Scientist: This site on the bacterial phosphohistidine phosphatase SixA mixes greasy side chains with acids and glutamines, across helices, loops and a strand. How can a nanobody cover the former while satisfying the latter?

The target is MKKLHLIRHAKSSWADSAIADIDRPLNQRGLAACKIMAPQIVKAGCRFEAVFCSPALRAQSTIEQINQALSPQNITWQVDPDLYTFEAQALLRWCHRLNDDLSEVVIVGHNNALTDLINQLGDQPIENLPTCGYAQLAFSGSTWQSLKANSGELVSFLKPKMFN

The starting nanobody is QVQLVESGGGLVQPGGSLRLSCAASRSISSIFAMGWYRQAPGKERESVASHFFRGGTIYADSVKGRFTISRDNAKNTVYLQMNSLKPEDTAVYYCTTYDDDTAEISWGQGTQVTVSS

Predicted starting complex, target first:
């Protein structure tokens, strides 16, 4: 069995036009959403055992804020340049390269790659994975290469607005 | 806001080295990300290096292997070591910091680097 835990980075700021896209920070609403969502993601069964994060500042800040909210759990993560992608096919190819010794993987990434991947792999369509949103997909296969269209069950789908 | 003051710029020959310093007005021990940007004449400002407290360091392709970002928390200072300098590296260099508790970005005023024979 394989499990995929998907987190879209929290809401980011466009206030400073001199900042490159990869360096765009979270905004205040994004910071707040991380604090709200962190305990709910754990309650949904995410243990953060193997965490991979896009290099974008907004993604790294999201996992850092989640980690701070869950202190003293002390989450660690790897930054992977290939997760700075907006296309589901690139993200699926990334998943296919995962070590099969990993049974559960967390990805902190971007739309629309995340929304499209959930809808390609899962059994229940969603309209959109919002910023700081969480989805859990479960697969019965024993390899990450076996992930394909309609091969997963959408076990959980959480949004910040659910927990205002 | 954190005030950032860059220093260490100047005129250097191709192949030379410079170390830029960025002094912060407050403690940098809580700052999540730090970086260097540059702006060459007639060009847009571009990222050179970004250092993330837990997430490592990212360099622009044009400077990989030649530039190194670092920090000294005791001195509240961020550094950019620039080796094997090229005329293309001529620019005003700006230090940035990002505080993930306040979501604030701070910019320095810039220091000129000129690489010319």
């Amino acid at each position: 069995m394989k499990k995929l835990h998907l987190i879209r980075h929290a809401k980011s700021s466009w206030a400073d036009s001199a900042i490159a896209d990869i360096d765009r920070p979270l905004n205040q609403r994004g910071l707040a959403a991380c604090k709200i969502m962190a305990p709910q993601i754990v309650k949904a069964g995410c243990r953060f055992e193997a965490v991979f994060c896009s290099p974008a500042l907004r993604a790294q800040s999201t996992i850092e804020q989640i980690n701070q909210a869950l202190s003293p759990q002390n989450i660690t993560w790897q930054v992977d340049p290939d997760l700075y992608t907006f296309e589901a096919q690139a993200l699926l190819r990334w998943c296919h390269r995962l070590n099969d010794d990993l049974s559960e993987v967390v990805i902190v990434g971007h739309n629309n790659a995340l929304t499209d991947l959930i809808n390609q792999l899962g059994d229940q369509p969603i309209e959109n994975l919002p910023t700081c949103g969480y989805a859990q997909l479960a697969f019965s296969g024993s390899t990450w290469q076996s992930l394909k269209a309609n091969s997963g069950e959408l076990v959980s789908f959480l949004k910040p607005k659910m927990f205002n | 806001q954190v005030q950032l003051v860059e220093s260490g710029g100047g005129l250097v020959q191709p192949g030379g080295s410079l170390r830029l310093s960025c002094a912060a007005s407050r403690s940098i021990s809580s700052i999540f990300a730090m970086g260097w940007y540059r702006q060459a004449p007639g060009k847009e400002r571009e990222s050179v290096a970004s250092h993330f407290f837990r997430g490592g360091t990212i360099y622009a392709d044009s400077v990989k292997g030649r530039f190194t970002i670092s920090r000294d928390n005791a001195k509240n200072t961020v550094y950019l070591q620039m080796n094997s300098l090229k005329p293309e590296d001529t620019a005003v260099y700006y230090c940035t910091t990002y505080d993930d508790d306040t979501a604030e970005i701070s910019w320095g005023q810039g220091t000129q680097v000129t690489v010319s024979s």

Colleague: Every structure and binding outcome here comes from a prediction model, with nothing measured experimentally. Numbering runs sequentially along each chain, without an antibody scheme. Each mutant is compared with the template, the best design so far.

Scientist: What does I58K do in the binder's CDR2?

Colleague: It brings a large predicted loss. I58 rests against target P55, and with lysine the model cannot place the binder reliably. A charge may suit that nonpolar contact poorly.

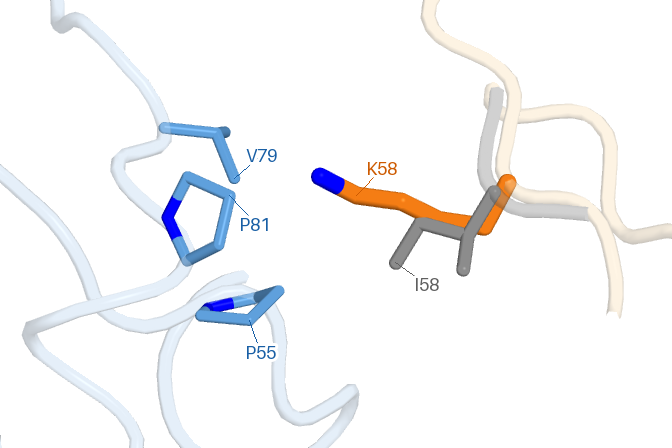
I58K laid onto the earlier pose near target P55, V79 and P81, with the old side chain gray, the new orange and target residues blue. Here and below, any dashes link polar atoms that lie close in one sampled model; a bond that most other predictions lack is treated as absent in the text.

Scientist: And F32L in CDR1 with D100Y in CDR3?

Colleague: The pair outperforms in silico and becomes the template. Leucine keeps phenylalanine's contacts with target L57, Q60 and S61, but not E64. D100 sits near that acidic E64, whereas tyrosine packs against and hydrogen-bonds to both E64 and Q68. Relieving repulsion plausibly helps, though neither mutation is tested alone.

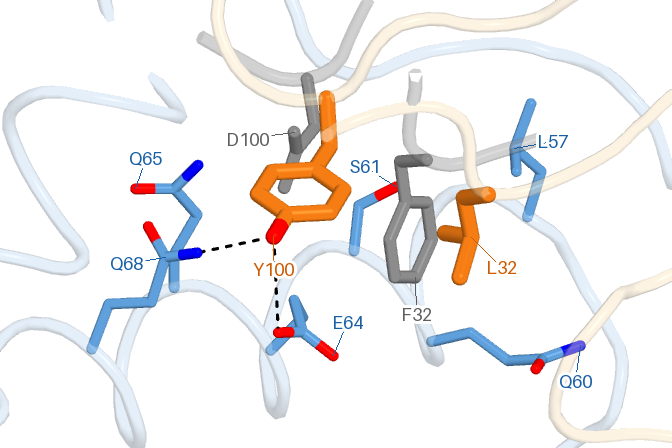
F32L and D100Y beside target L57, Q60, S61, E64, Q65 and Q68.

Scientist: What about G55K in CDR2?

Colleague: It is predicted to weaken binding. Glycine only grazes target Q60 and V79, while lysine lies against V79. That added contact does not explain the loss; perhaps the loop needs glycine's flexibility.

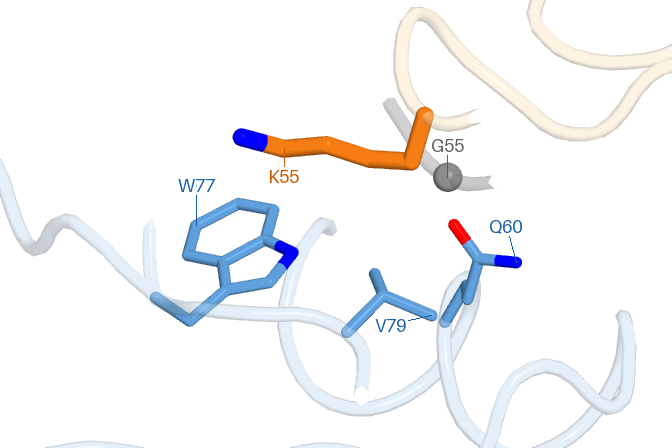
G55K near target Q60, W77 and V79.

Scientist: How does F52L fare in the same loop?

Colleague: It underperforms in silico. Phenylalanine covers target L57 and Q60, but leucine reaches only Q60, probably giving up useful hydrophobic burial.

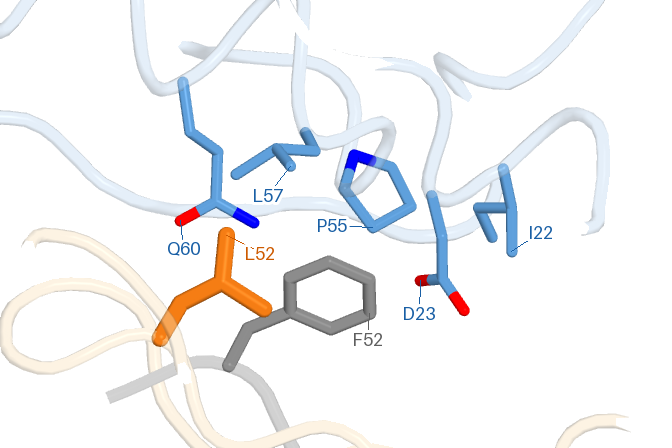
F52L near target P55, L57 and Q60.

Scientist: And R54Y, also in CDR2?

Colleague: The result is a predicted loss. Arginine forms a salt bridge with target E64 and leans on W77. Tyrosine merely packs against E64, so the missing charge pair is a likely cause. Binder L32 and Y100 also each lose a contact.

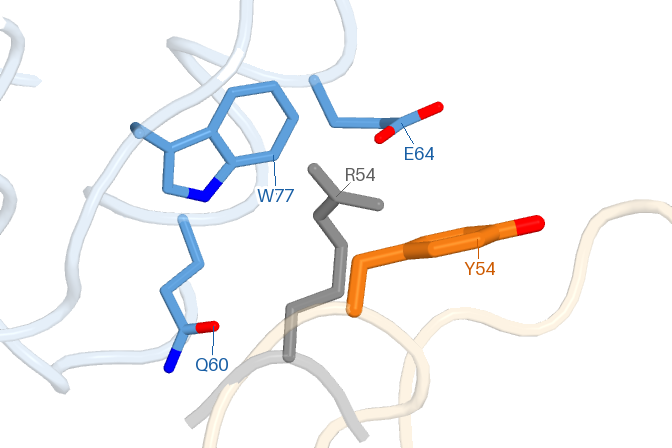
R54Y with target Q60, E64 and W77.

Scientist: What happens with A33L in CDR1?

Colleague: Predicted binding is essentially unchanged, so the template stays. Alanine just brushes target L57, while leucine packs against L57 and D23. There seems to be room, but no reward for filling it.

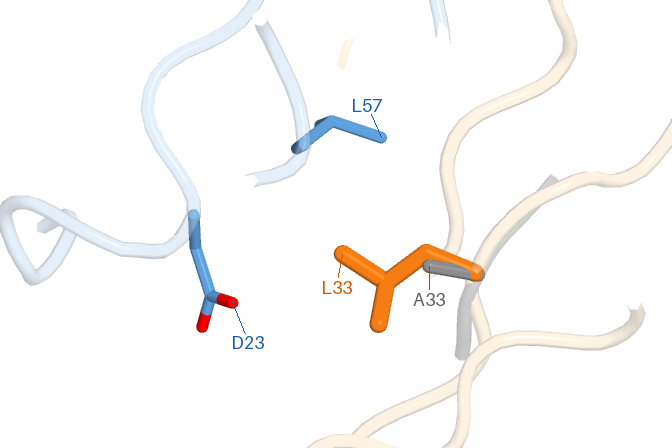
A33L beside target D23 and L57.

Scientist: What does Y100N do?

Colleague: It is predicted to strengthen binding and joins the template. Tyrosine's hydrogen bonds to target E64 and Q68 give way to one with S61. Asparagine packs against E64 and Q65 and retains the backbone bond to Q65, while binder R54 gains packing on E64. A compact, neutral amide seems to fit this polar patch.

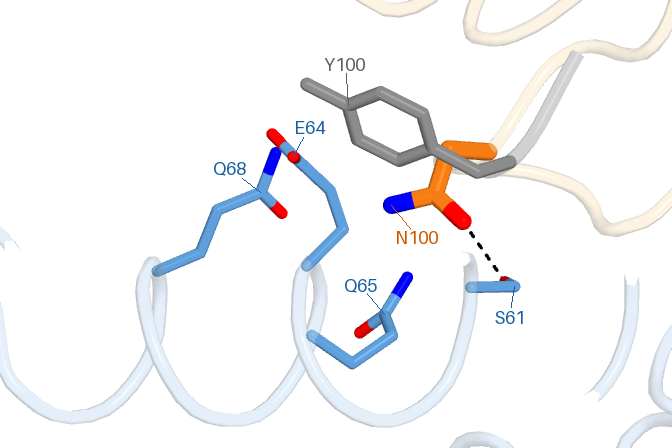
Y100N among target S61, E64, Q65 and Q68.

Scientist: And Y98W in CDR3?

Colleague: It underperforms badly in silico. Both rings contact target P25 and L57, but only tyrosine also packs against and hydrogen-bonds to S61. Binder N100 loses its S61 bond too, suggesting that the bulkier ring disturbs a shared network.

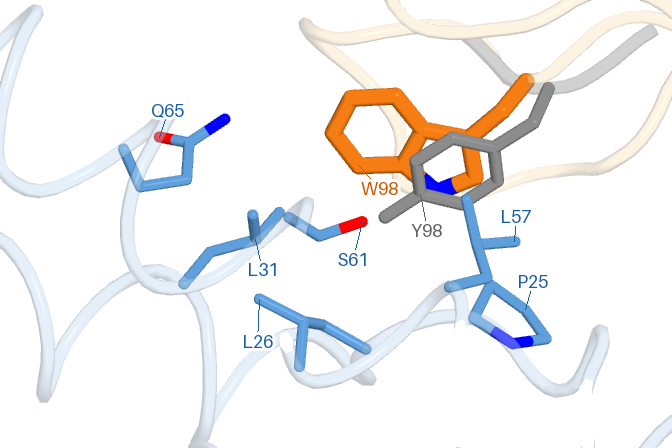
Y98W near target P25, L57 and S61.

Scientist: What about N100P?

Colleague: This mutation is predicted to weaken binding. Asparagine's bonds to target S61 and Q65 vanish, leaving only glancing contact with L31 and Q65. Proline has neither a polar side chain nor a backbone NH, which probably matters here.

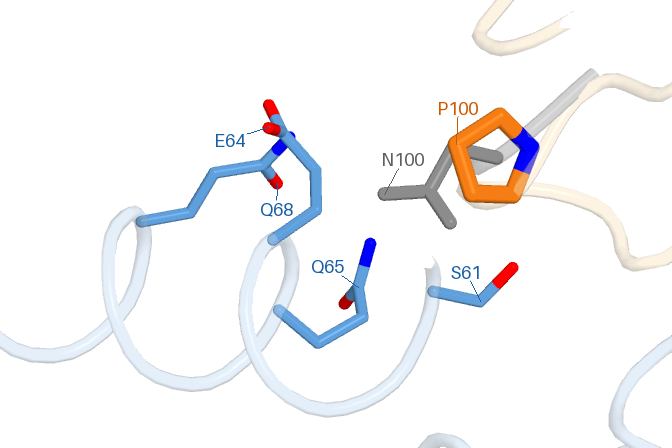
N100P beside target S61, E64, Q65 and Q68.

Scientist: And N100T?

Colleague: Threonine gives a predicted loss. The backbone bond to target Q65 survives, but asparagine's side-chain contacts go, and binder Y98 lets go of S61. Being small and polar is apparently not enough.

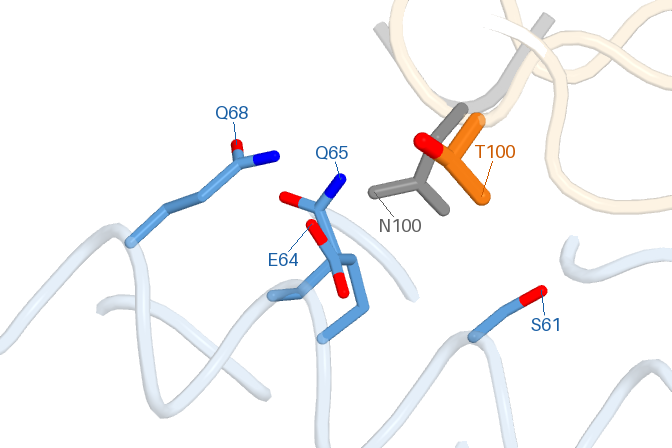
N100T beside target S61, E64, Q65 and Q68.

Scientist: How does G56Y in CDR2 fare?

Colleague: It yields a large predicted gain and enters the template. Glycine makes no consistent contact, whereas tyrosine lies against target P55 and V79, likely burying an unused hydrophobic patch. A hydrogen bond to target D23 also shifts from binder S50 to S47.

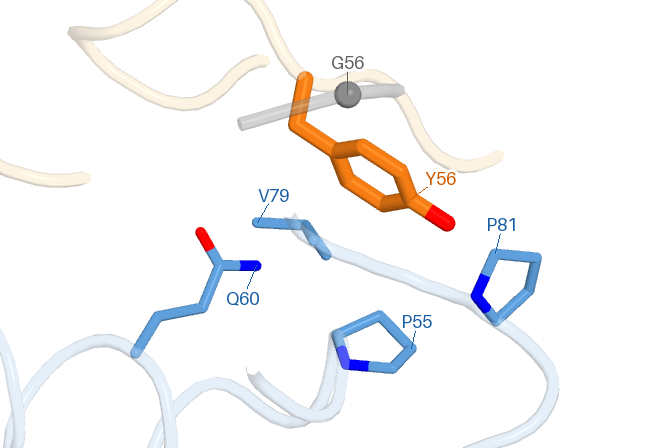
G56Y near target P55, Q60, V79 and P81.

Scientist: What about F52W with Y98V?

Colleague: Together they are predicted to weaken binding sharply. Tryptophan adds a hydrogen bond to target Q60 but leaves L57. Valine keeps P25 and L57 but loses S61, as do binder L32 and N100. Either mutation could be responsible, although both changes echo earlier losses at these positions.

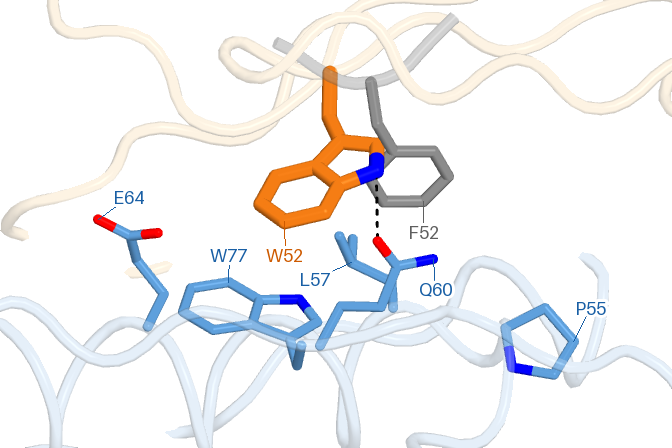
F52W near target P55, L57, Q60 and E64.

Scientist: And S50R in CDR2?

Colleague: It performs about the same in silico and is not kept. Serine scarcely reaches target D23, while arginine forms a salt bridge with it. However, binder framework residue W107 loses target D16 and A18, which may cancel any benefit.

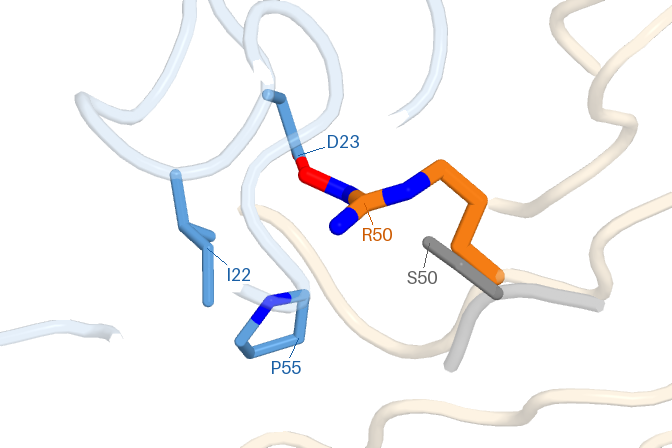
S50R near target I22, D23 and P55.

Scientist: What does Y56Q do?

Colleague: Glutamine underperforms in silico. It keeps target V79 and hydrogen-bonds to Q60, but loses P55. The new bond seems a poor trade for a ring spanning both nonpolar residues.

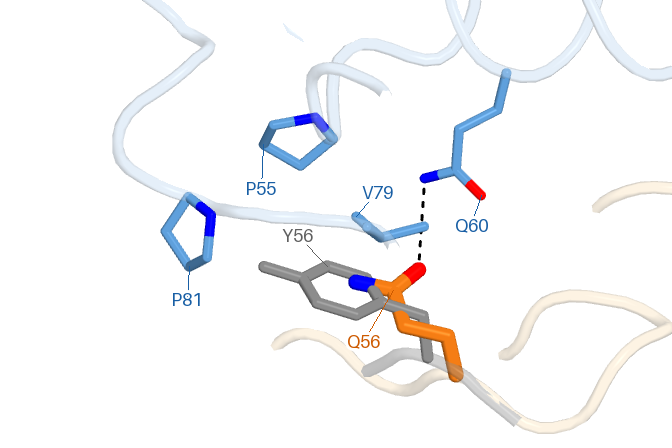
Y56Q near target P55, Q60, V79 and P81.

Scientist: And A33G with I105Q in CDR3?

Colleague: The combination is a predicted loss. Glycine, like alanine, only skims target L57. Isoleucine packs against target I19 and P25, glutamine against I19 alone, and binder Y98 and N100 lose their S61 bonds. Poorer hydrophobic cover or a looser CDR1 could contribute.

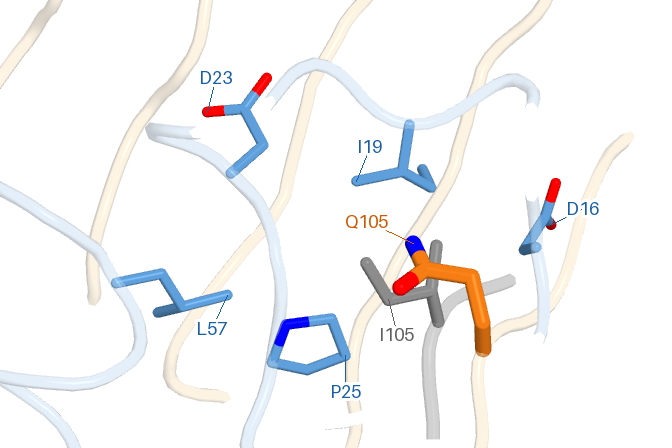
I105Q near target D16, I19 and P25.

Scientist: How about R54W with I58L?

Colleague: This mutant underperforms in silico. Tryptophan packs against target Q60, E64 and W77 and hydrogen-bonds to Q60, but forfeits the salt bridge. Leucine keeps isoleucine's current contact, target I22, and adds P55. Given R54Y, the lost charge is a reasonable suspect, though it is not isolated here.

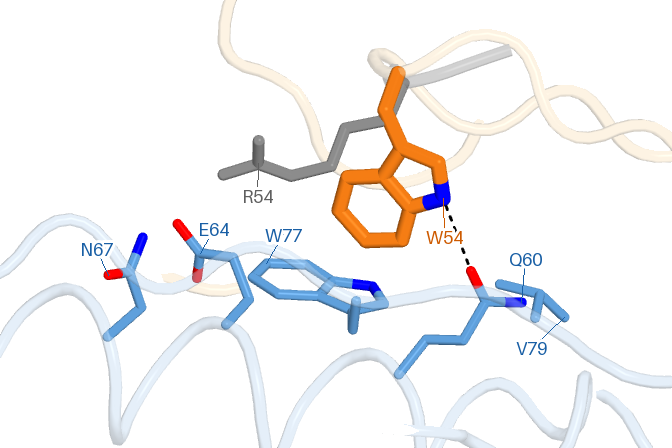
R54W among target Q60, E64 and W77.

Scientist: And F52R with N100K?

Colleague: Predicted binding is about level, so the template stands. Arginine preserves phenylalanine's packing on target L57 and Q60, adding a salt bridge to D23 and bonds to the backbone of I22 and P55. Lysine trades asparagine's S61 bond for one to Q68, while binder Y98 loses its S61 bond and S47 its D23 bond. Gains and losses may offset each other.

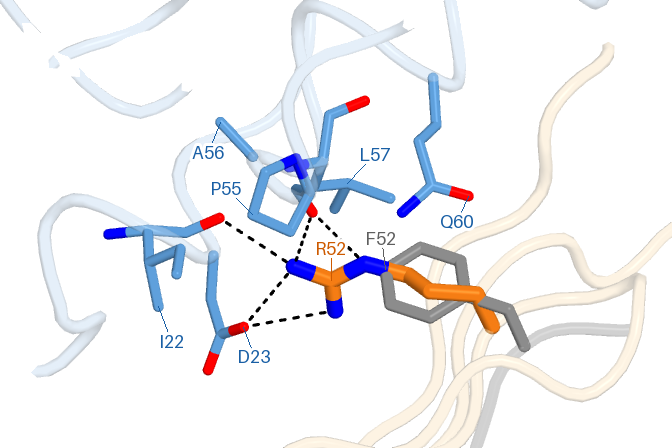
F52R near target I22, D23, P55, L57 and Q60.

Scientist: Which design comes out best overall?

Colleague: The one carrying F32L, G56Y and D100N, which far outperforms the start in silico and has a confidently modelled interface.

Its sequence is QVQLVESGGGLVQPGGSLRLSCAASRSISSILAMGWYRQAPGKERESVASHFFRGYTIYADSVKGRFTISRDNAKNTVYLQMNSLKPEDTAVYYCTTYDNDTAEISWGQGTQVTVSS

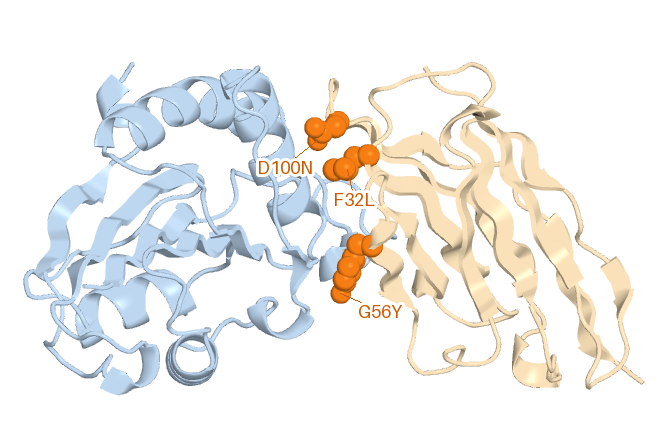
The final complex, with the target pale blue, the binder pale orange and side chains that differ from the start as orange spheres.

Scientist: So what does this target want from a binder?

Colleague: The predictions favor nonpolar cover combined with well-placed polar groups. In CDR2, that means tyrosine at 56 over target P55 and V79, a residue at 52 that reaches L57, and arginine at 54 paired with E64. In CDR3, they favor Y98 and a neutral N100, both bonded to target S61, with I105 covering I19 and P25. Binder L32 adds packing on L57, while framework Y37, S47 and W107 hold the target's stretch from D16 to D23.

They disfavor lysine at binder 55 or 58, aromatics replacing R54, tryptophan at 98, proline or threonine at 100, and probably an acid there beside target E64. Extra contacts from positions 33 or 50 bring no predicted gain, so each new interaction must be weighed against those it displaces.